Mutating a minibinder against an IclR family transcriptional regulator

The target was an IclR family transcriptional regulator from Cyanophyceae.

Target sequence: MPFTIIAPTPGLTTRDRILELILTHPEGITVKRLSDRLNRPISMVQRCLKDLTALKIVRAKLSQDNKQWIYSPAVSNSVKID

Starting binder sequence: MEITIYIDRDSPGNLYLWVVLDKKLHLPFGGALSKKIVEKILKEIKKIIKTSNSDKEVVIRLFNLKKEVAKKYDVEYGEAIIEED

Predicted complex (target, then binder):
Amino acid sequence: MPFTIIAPTPGLTTRDRILELILTHPEGITVKRLSDRLNRPISMVQRCLKDLTALKIVRAKLSQDNKQWIYSPAVSNSVKID
Amino acid sequence: MEITIYIDRDSPGNLYLWVVLDKKLHLPFGGALSKKIVEKILKEIKKIIKTSNSDKEVVIRLFNLKKEVAKKYDVEYGEAIIEED
């Protein structure tokens, strides 16, 4: 039974590649689009996003149709004028 | 059955190991894995694929291997995930 091995991409880690894509999409980007751009499983991307969210580097919100998570750069704990 | 094995960079000297079956069943084996550990796990994955008599047997044995890896290397990396279209 054949199988395919996808080797590690040289350079940045998967987490860093995800962050770079999010930073260049301030309007937000979906998990599926990240998965497609990186050619990595959606579950791996979701794990990295969980880590980035826990570090408060990115934030997630539901799309207007409430069907998918959209990730954007976090506004840190500072809120202007509040 | 289509079997894809992803190895990717977690941090310096550390790797992710993910197996995806039919682009739908995701079996995360772990992160923060050394190259030597990944090679050991990959050897067991290849053995399962080679020695199994059906796709169902491959799935069951890979699921069990994932549990063994979690115990042996003290890695809790989540449950198997079925991707919905």
């Amino acid at each position: 039974m054949p199988f395919t091995i996808i080797a590690p991409t040289p350079g940045l880690t998967t987490r860093d590649r995800i962050l770079e894509l999010i930073l260049t999409h301030p309007e937000g980007i979906t998990v599926k689009r990240l998965s497609d751009r990186l050619n990595r499983p959606i579950s791996m991307v979701q794990r990295c996003l969980k880590d980035l969210t826990a570090l408060k580097i990115v934030r997630a919100k539901l799309s207007q149709d409430n069907k998918q998570w959209i990730y954007s750069p976090a506004v840190s704990n500072s809120v202007k004028i509040d | 059955m289509e079997i894809t094995i992803y190895i990717d960079r977690d941090s310096p000297g550390n790797l992710y190991l993910w197996v995806v079956l039919d682009k739908k069943l995701h079996l995360p084996f772990g992160g923060a894995l050394s190259k030597k550990i990944v090679e050991k796990i990959l050897k067991e994955i290849k053995k399962i694929i080679k020695t199994s008599n059906s796709d169902k047997e491959v799935v069951i044995r890979l699921f069990n291997l994932k549990k063994e890896v979690a115990k042996k290397y003290d890695v809790e990396y989540g449950e198997a995930i079925i991707e919905e279209d």

All structures and binding effects described here were predicted by computer rather than measured.

The first mutant of the binder carried W18F and F29M. Trp18 had rested against target Pro41, Ser43 and Met44 and hydrogen-bonded to Ser43, while Phe29 had no stable contact. It scored below the parent sequence, the best design so far. Phe18 lost the hydrogen bond and the proline contact, and Met29 added nothing, though either mutation could have been responsible.

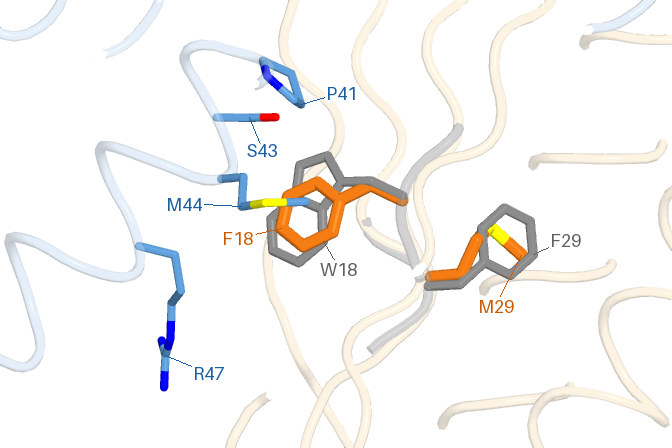
W18F and F29M with target Pro41, Ser43, Met44 and Arg47, with old side chains gray, new ones orange and target residues blue. In every panel, a dashed line is a polar contact in that particular model; the discussion ignores those that don't recur across predictions.

W18F was next combined with V58L and A80F. Val58 had touched target Met1, and Ala80 had no lasting contact. This mutant was predicted to bind worse. It could not be placed reliably on the target, leaving the cause unclear.

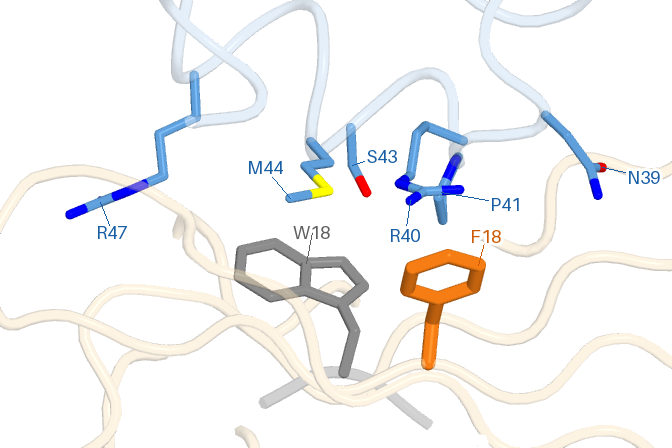
W18F with target Asn39 to Pro41, Ser43, Met44 and Arg47.

Another mutant joined W18F to H26E and V38A. His26 had lain against target Pro41 and Ser43, hydrogen-bonding to the serine, while Val38 made no regular contact. It scored below the parent sequence, and its binding mode was too uncertain to interpret.

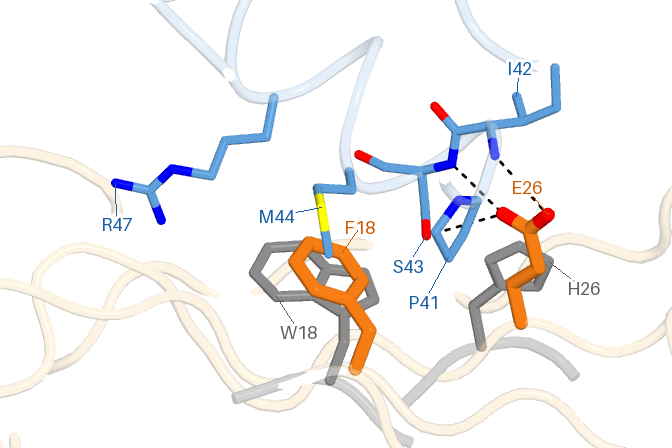
H26E and W18F with target Pro41 to Met44 and Arg47.

W18F was then paired with T4I and Y16S. Thr4, in the first strand, had touched target Ile6, and Tyr16, in the second, had covered target Met44 and Cys48. The mutant scored above the parent sequence and replaced it. Ile4 only grazed the target, Ser16 lost contact, and Phe18 stayed against target Ser43 and Met44. Binder Tyr6 now reached Met44, and His26 reached target Ile42. Smaller side chains may have let the sheet settle differently, but no mutation could be credited alone.

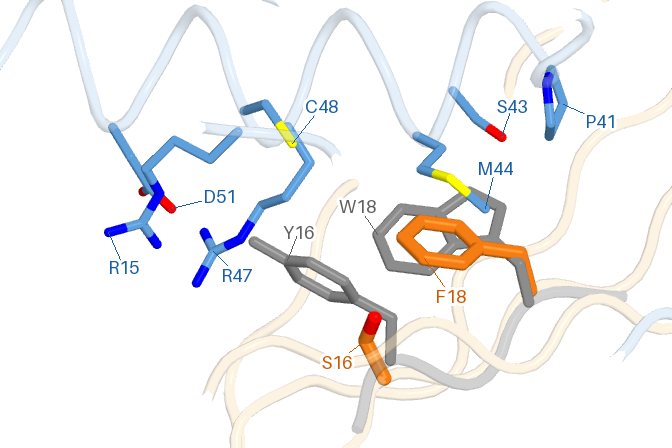
W18F and Y16S with target Arg15, Pro41, Ser43, Met44, Arg47, Cys48 and Asp51.

Y6W and H26E followed. Tyr6 had contacted target Ile6, Pro41 and Met44, and His26 had spanned target Pro41 to Ser43. Predicted to bind better, this mutant became the parent sequence. Trp6 extended the contacts to target Arg40, while Glu26 kept the Ser43 hydrogen bond and added bonds to the backbone of Ile42 and Ser43. These residues begin a target helix, whose free backbone NH groups suit a carboxylate. Both this capping and the broader ring plausibly helped.

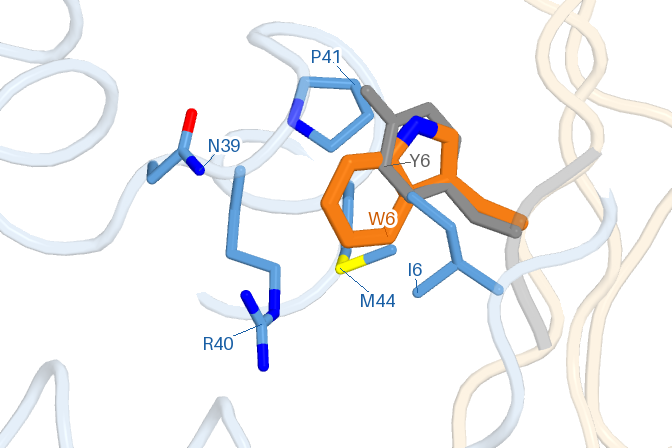
Y6W with target Ile6, Asn39 to Pro41 and Met44.

E76R and E83D altered loop residues. Glu76 had formed a salt bridge with target Lys50, and Glu83 had brushed target Lys32 and Ile42. The mutant scored level with the parent sequence, which was retained. Arg76 lost its bridge while Asp83 gained one to Lys32, so the changes may have canceled.

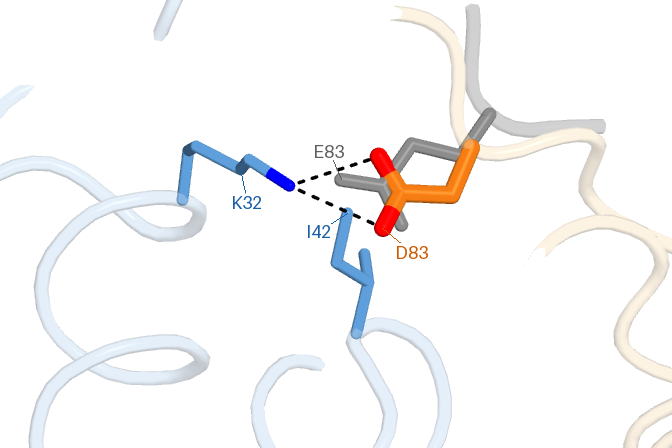
E83D with target Lys32 and Ile42.

M1S, I3F and W6V changed the binder's N-terminal end. Met1 had skimmed the target's own Met1, Ile3 had nestled against target Met1 and Phe3, and Trp6 had bridged target Ile6 and the Arg40 to Met44 region. Predicted binding was far worse. Phe3 of the binder made only backbone bonds, and Val6 reached only target Pro41. The lost nonpolar contact probably explained the drop.

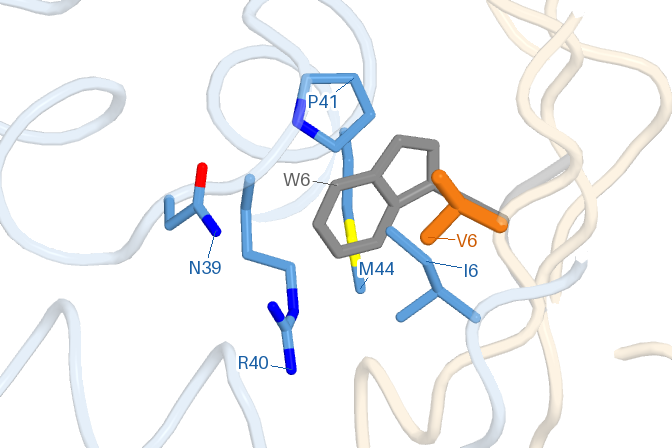
W6V with target Ile6, Asn39 to Pro41 and Met44.

D10S and L15R replaced Asp10, which had formed a salt bridge with target Arg47, and Leu15, which lay lightly against target Pro8. This mutant scored below the parent sequence. Neither new residue held a contact, and losing an acid while adding a base probably suited this arginine-rich surface poorly.

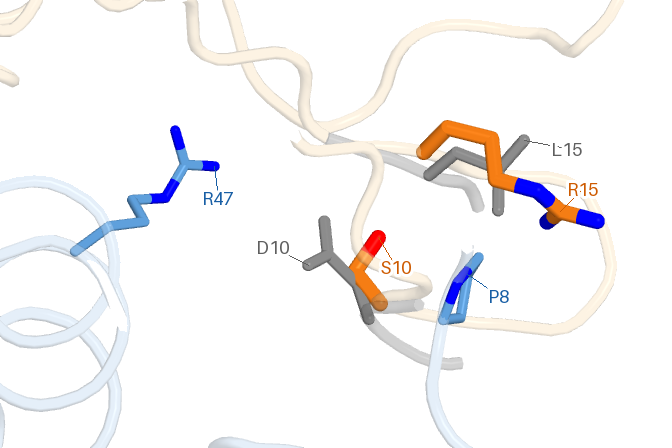
D10S and L15R with target Pro8 and Arg47.

The next mutant carried I5K, D8S and K46A. Ile5 had paired with the target's N-terminal strand and touched its Phe3 and Ile5. Asp8 had hydrogen-bonded to target Thr14 and touched Met44, and Lys46 had leaned on target Phe3. It scored far below the parent sequence, with no dependable binding mode. A charge among the nonpolar strand residues was a plausible, though unisolated, cause.

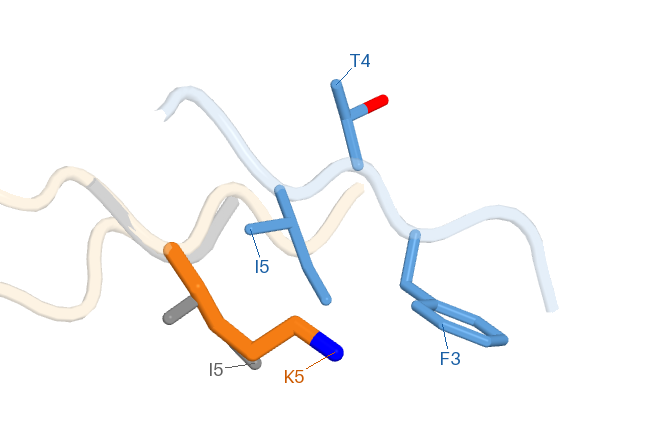
I5K with target Phe3, Thr4 and Ile5.

F18M and E76D changed Phe18, which sat against target Ser43 and Met44, and Glu76, the partner of target Lys50. The mutant was predicted to bind far worse. The shorter Asp76 lost the salt bridge, while Met18 kept the old contacts and added target Pro41. A flexible chain may have fitted less well than a ring, but the contacts did not explain so large a fall.

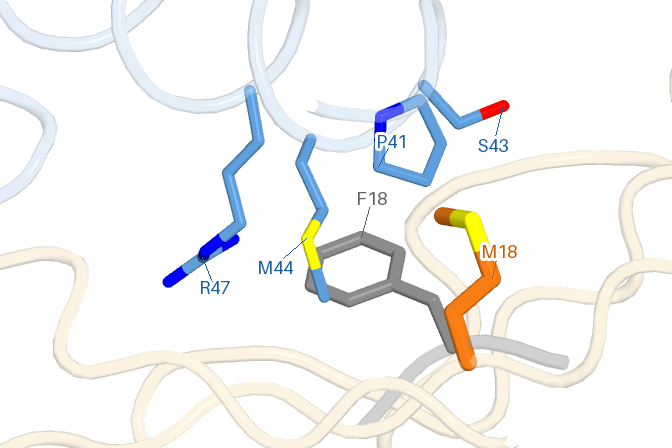
F18M with target Pro41, Ser43, Met44 and Arg47.

D10Q, E26L and E83L replaced the partner of target Arg47, the helix-capping glutamate and a residue grazing target Lys32 and Ile42, respectively. The result scored far below the parent sequence. Gln10 lost the salt bridge, Leu26 touched only target Pro41, and Leu83 made no contact. Binder Trp6 also left target Pro41 and Met44, suggesting that the acids had helped hold the binder in position.

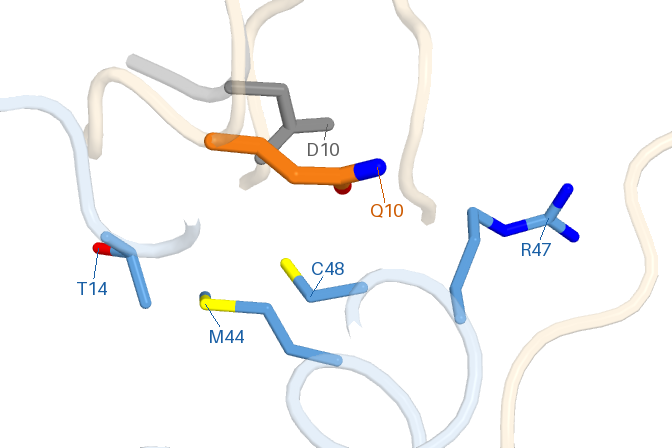
D10Q with target Thr14, Met44, Arg47 and Cys48, the old binder overlaid on the new pose.

A32P and D85N affected a loop alanine that just reached target Arg47 and a terminal aspartate without stable contacts. This mutant scored above the parent sequence and was carried forward. The new side chains added no contacts, but binder Pro28 now met target Ser43, and the Gly31 backbone hydrogen-bonded to Arg47. Proline may have stiffened the loop favorably, although D85N was not tested separately.

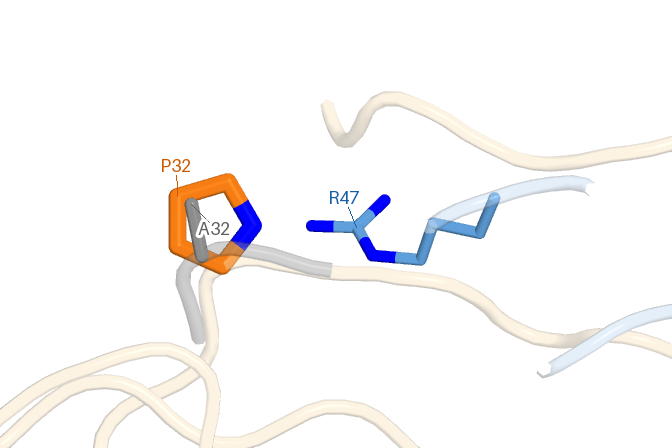
A32P with target Arg47.

F18Y, P28I and E76K came next. Phe18 had contacted target Ser43, Met44 and Arg47, Pro28 had touched Ser43, and Glu76 now lay near the like charge of target Asp51. The mutant was predicted to bind worse. Tyr18 gained a hydrogen bond to Arg47, Ile28 still touched Ser43, and Lys76 grazed target Lys50. These contacts gave no clear reason for the decline.

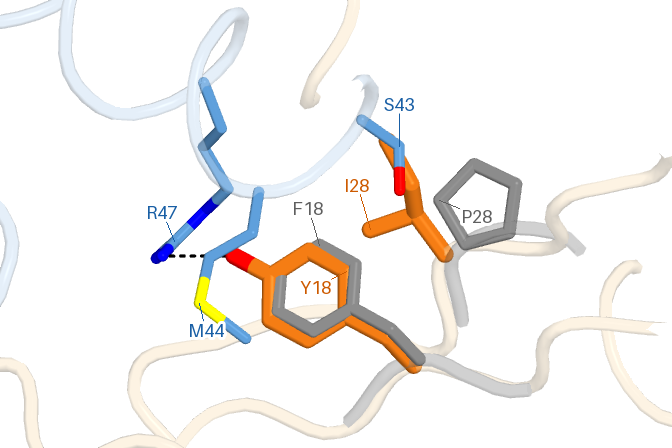
F18Y and P28I with target Ser43, Met44 and Arg47.

P28D and K40D introduced acids in place of Pro28, beside target Ser43, and Lys40, a helix residue without target contacts. The mutant scored below the parent sequence. Asp28 formed a salt bridge with target Arg47, but binder Asp10 lost its own, and Asp40 touched nothing. The acids may have competed for the arginine, and the proline's rigidity may also have been missed.

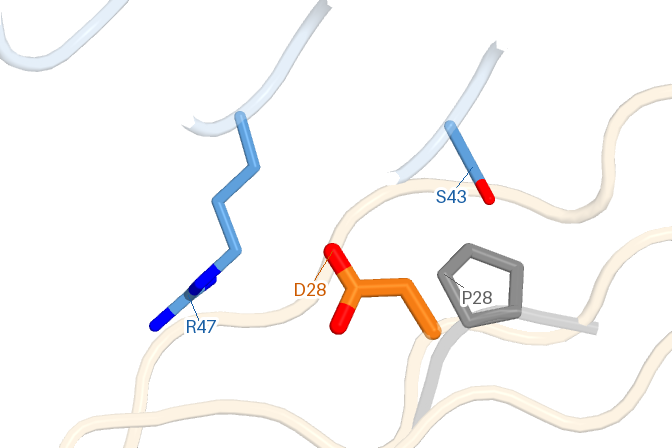
P28D with target Ser43 and Arg47.

K50N and N53K altered residues in and just after the binder's first helix, neither in steady contact with the target. Predicted binding was about the same, and the parent sequence stood. Asn50 only brushed target Met1 and Lys53 stayed clear, consistent with peripheral positions.

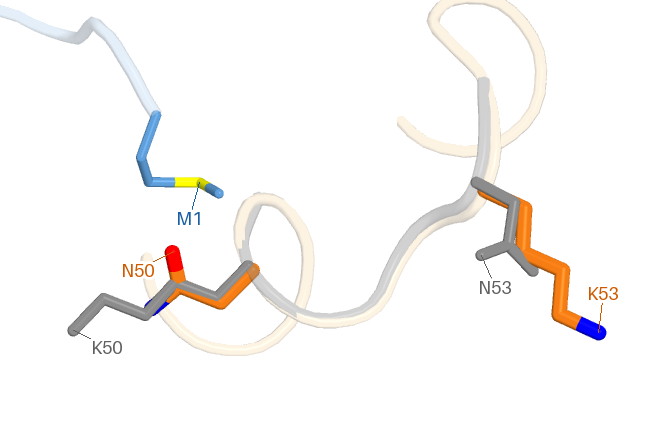
K50N and N53K with target Met1.

S16G and F18H changed the second strand, where Ser16 had grazed target Arg47 and Phe18 had lain against Ser43, Met44 and Arg47. This mutant scored far below the parent sequence. His18 hydrogen-bonded to Ser43 but lost Arg47, and Gly16 made no contact. A more polar ring may have suited the patch poorly, and glycine may have loosened the strand.

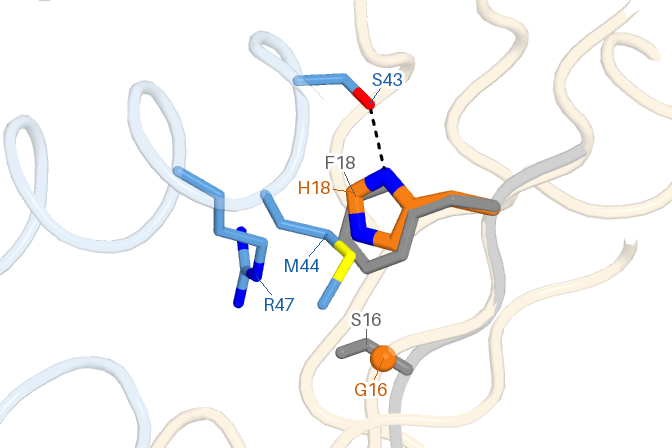
F18H and S16G with target Ser43, Met44 and Arg47.

K50N was also combined with I81V and E84N. Ile81 had touched target Ile42 and Ser43, whereas Lys50 and Glu84 had no lasting contacts. The mutant scored about level with the parent sequence and was not kept. Val81 retained only Ile42, suggesting that its reach to Ser43 mattered little.

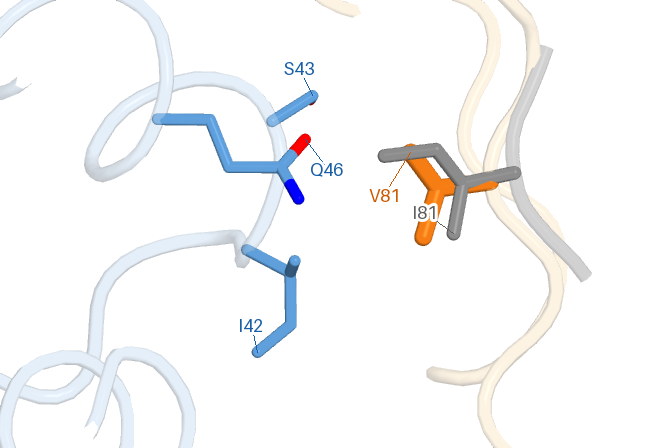
I81V with target Ile42, Ser43 and Gln46.

The best design carried T4I, Y6W, Y16S, W18F, H26E, A32P and D85N, and was predicted to bind far better than the starting binder.

Final binder sequence: MEIIIWIDRDSPGNLSLFVVLDKKLELPFGGPLSKKIVEKILKEIKKIIKTSNSDKEVVIRLFNLKKEVAKKYDVEYGEAIIEEN

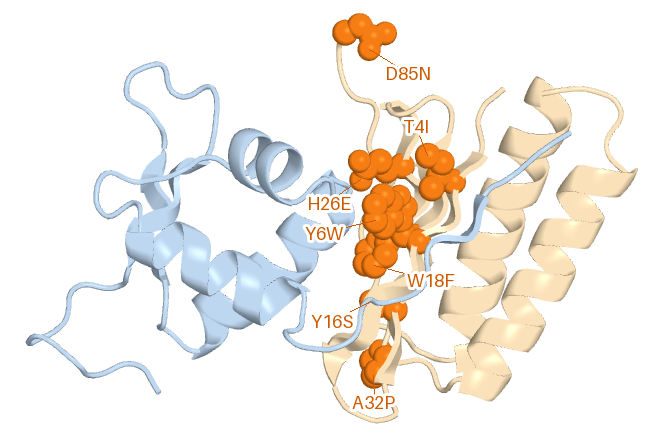
The final complex, with the target pale blue, the binder pale orange and mutated side chains as orange spheres.

The predictions favored a binder whose first strand paired with the target's N-terminal strand, with isoleucines at binder positions 3 and 5 against target Met1, Phe3 and Ile5. Around target Pro41 to Met44, they favored a large aromatic at position 6, phenylalanine at 18 and a helix-capping glutamate at 26. Target Arg47 was best met by Asp10 and the backbone of Gly31, with prolines at 28 and 32. Binder positions 50, 53 and 84 appeared tolerant.

Although mutations were tested in groups, the predictions argued against a charge at binder position 5, a small residue at 6, glycine at 16, and methionine, histidine or tyrosine at 18. They also disfavored removing the acids at 10 and 26, or adding a rival acid at 28.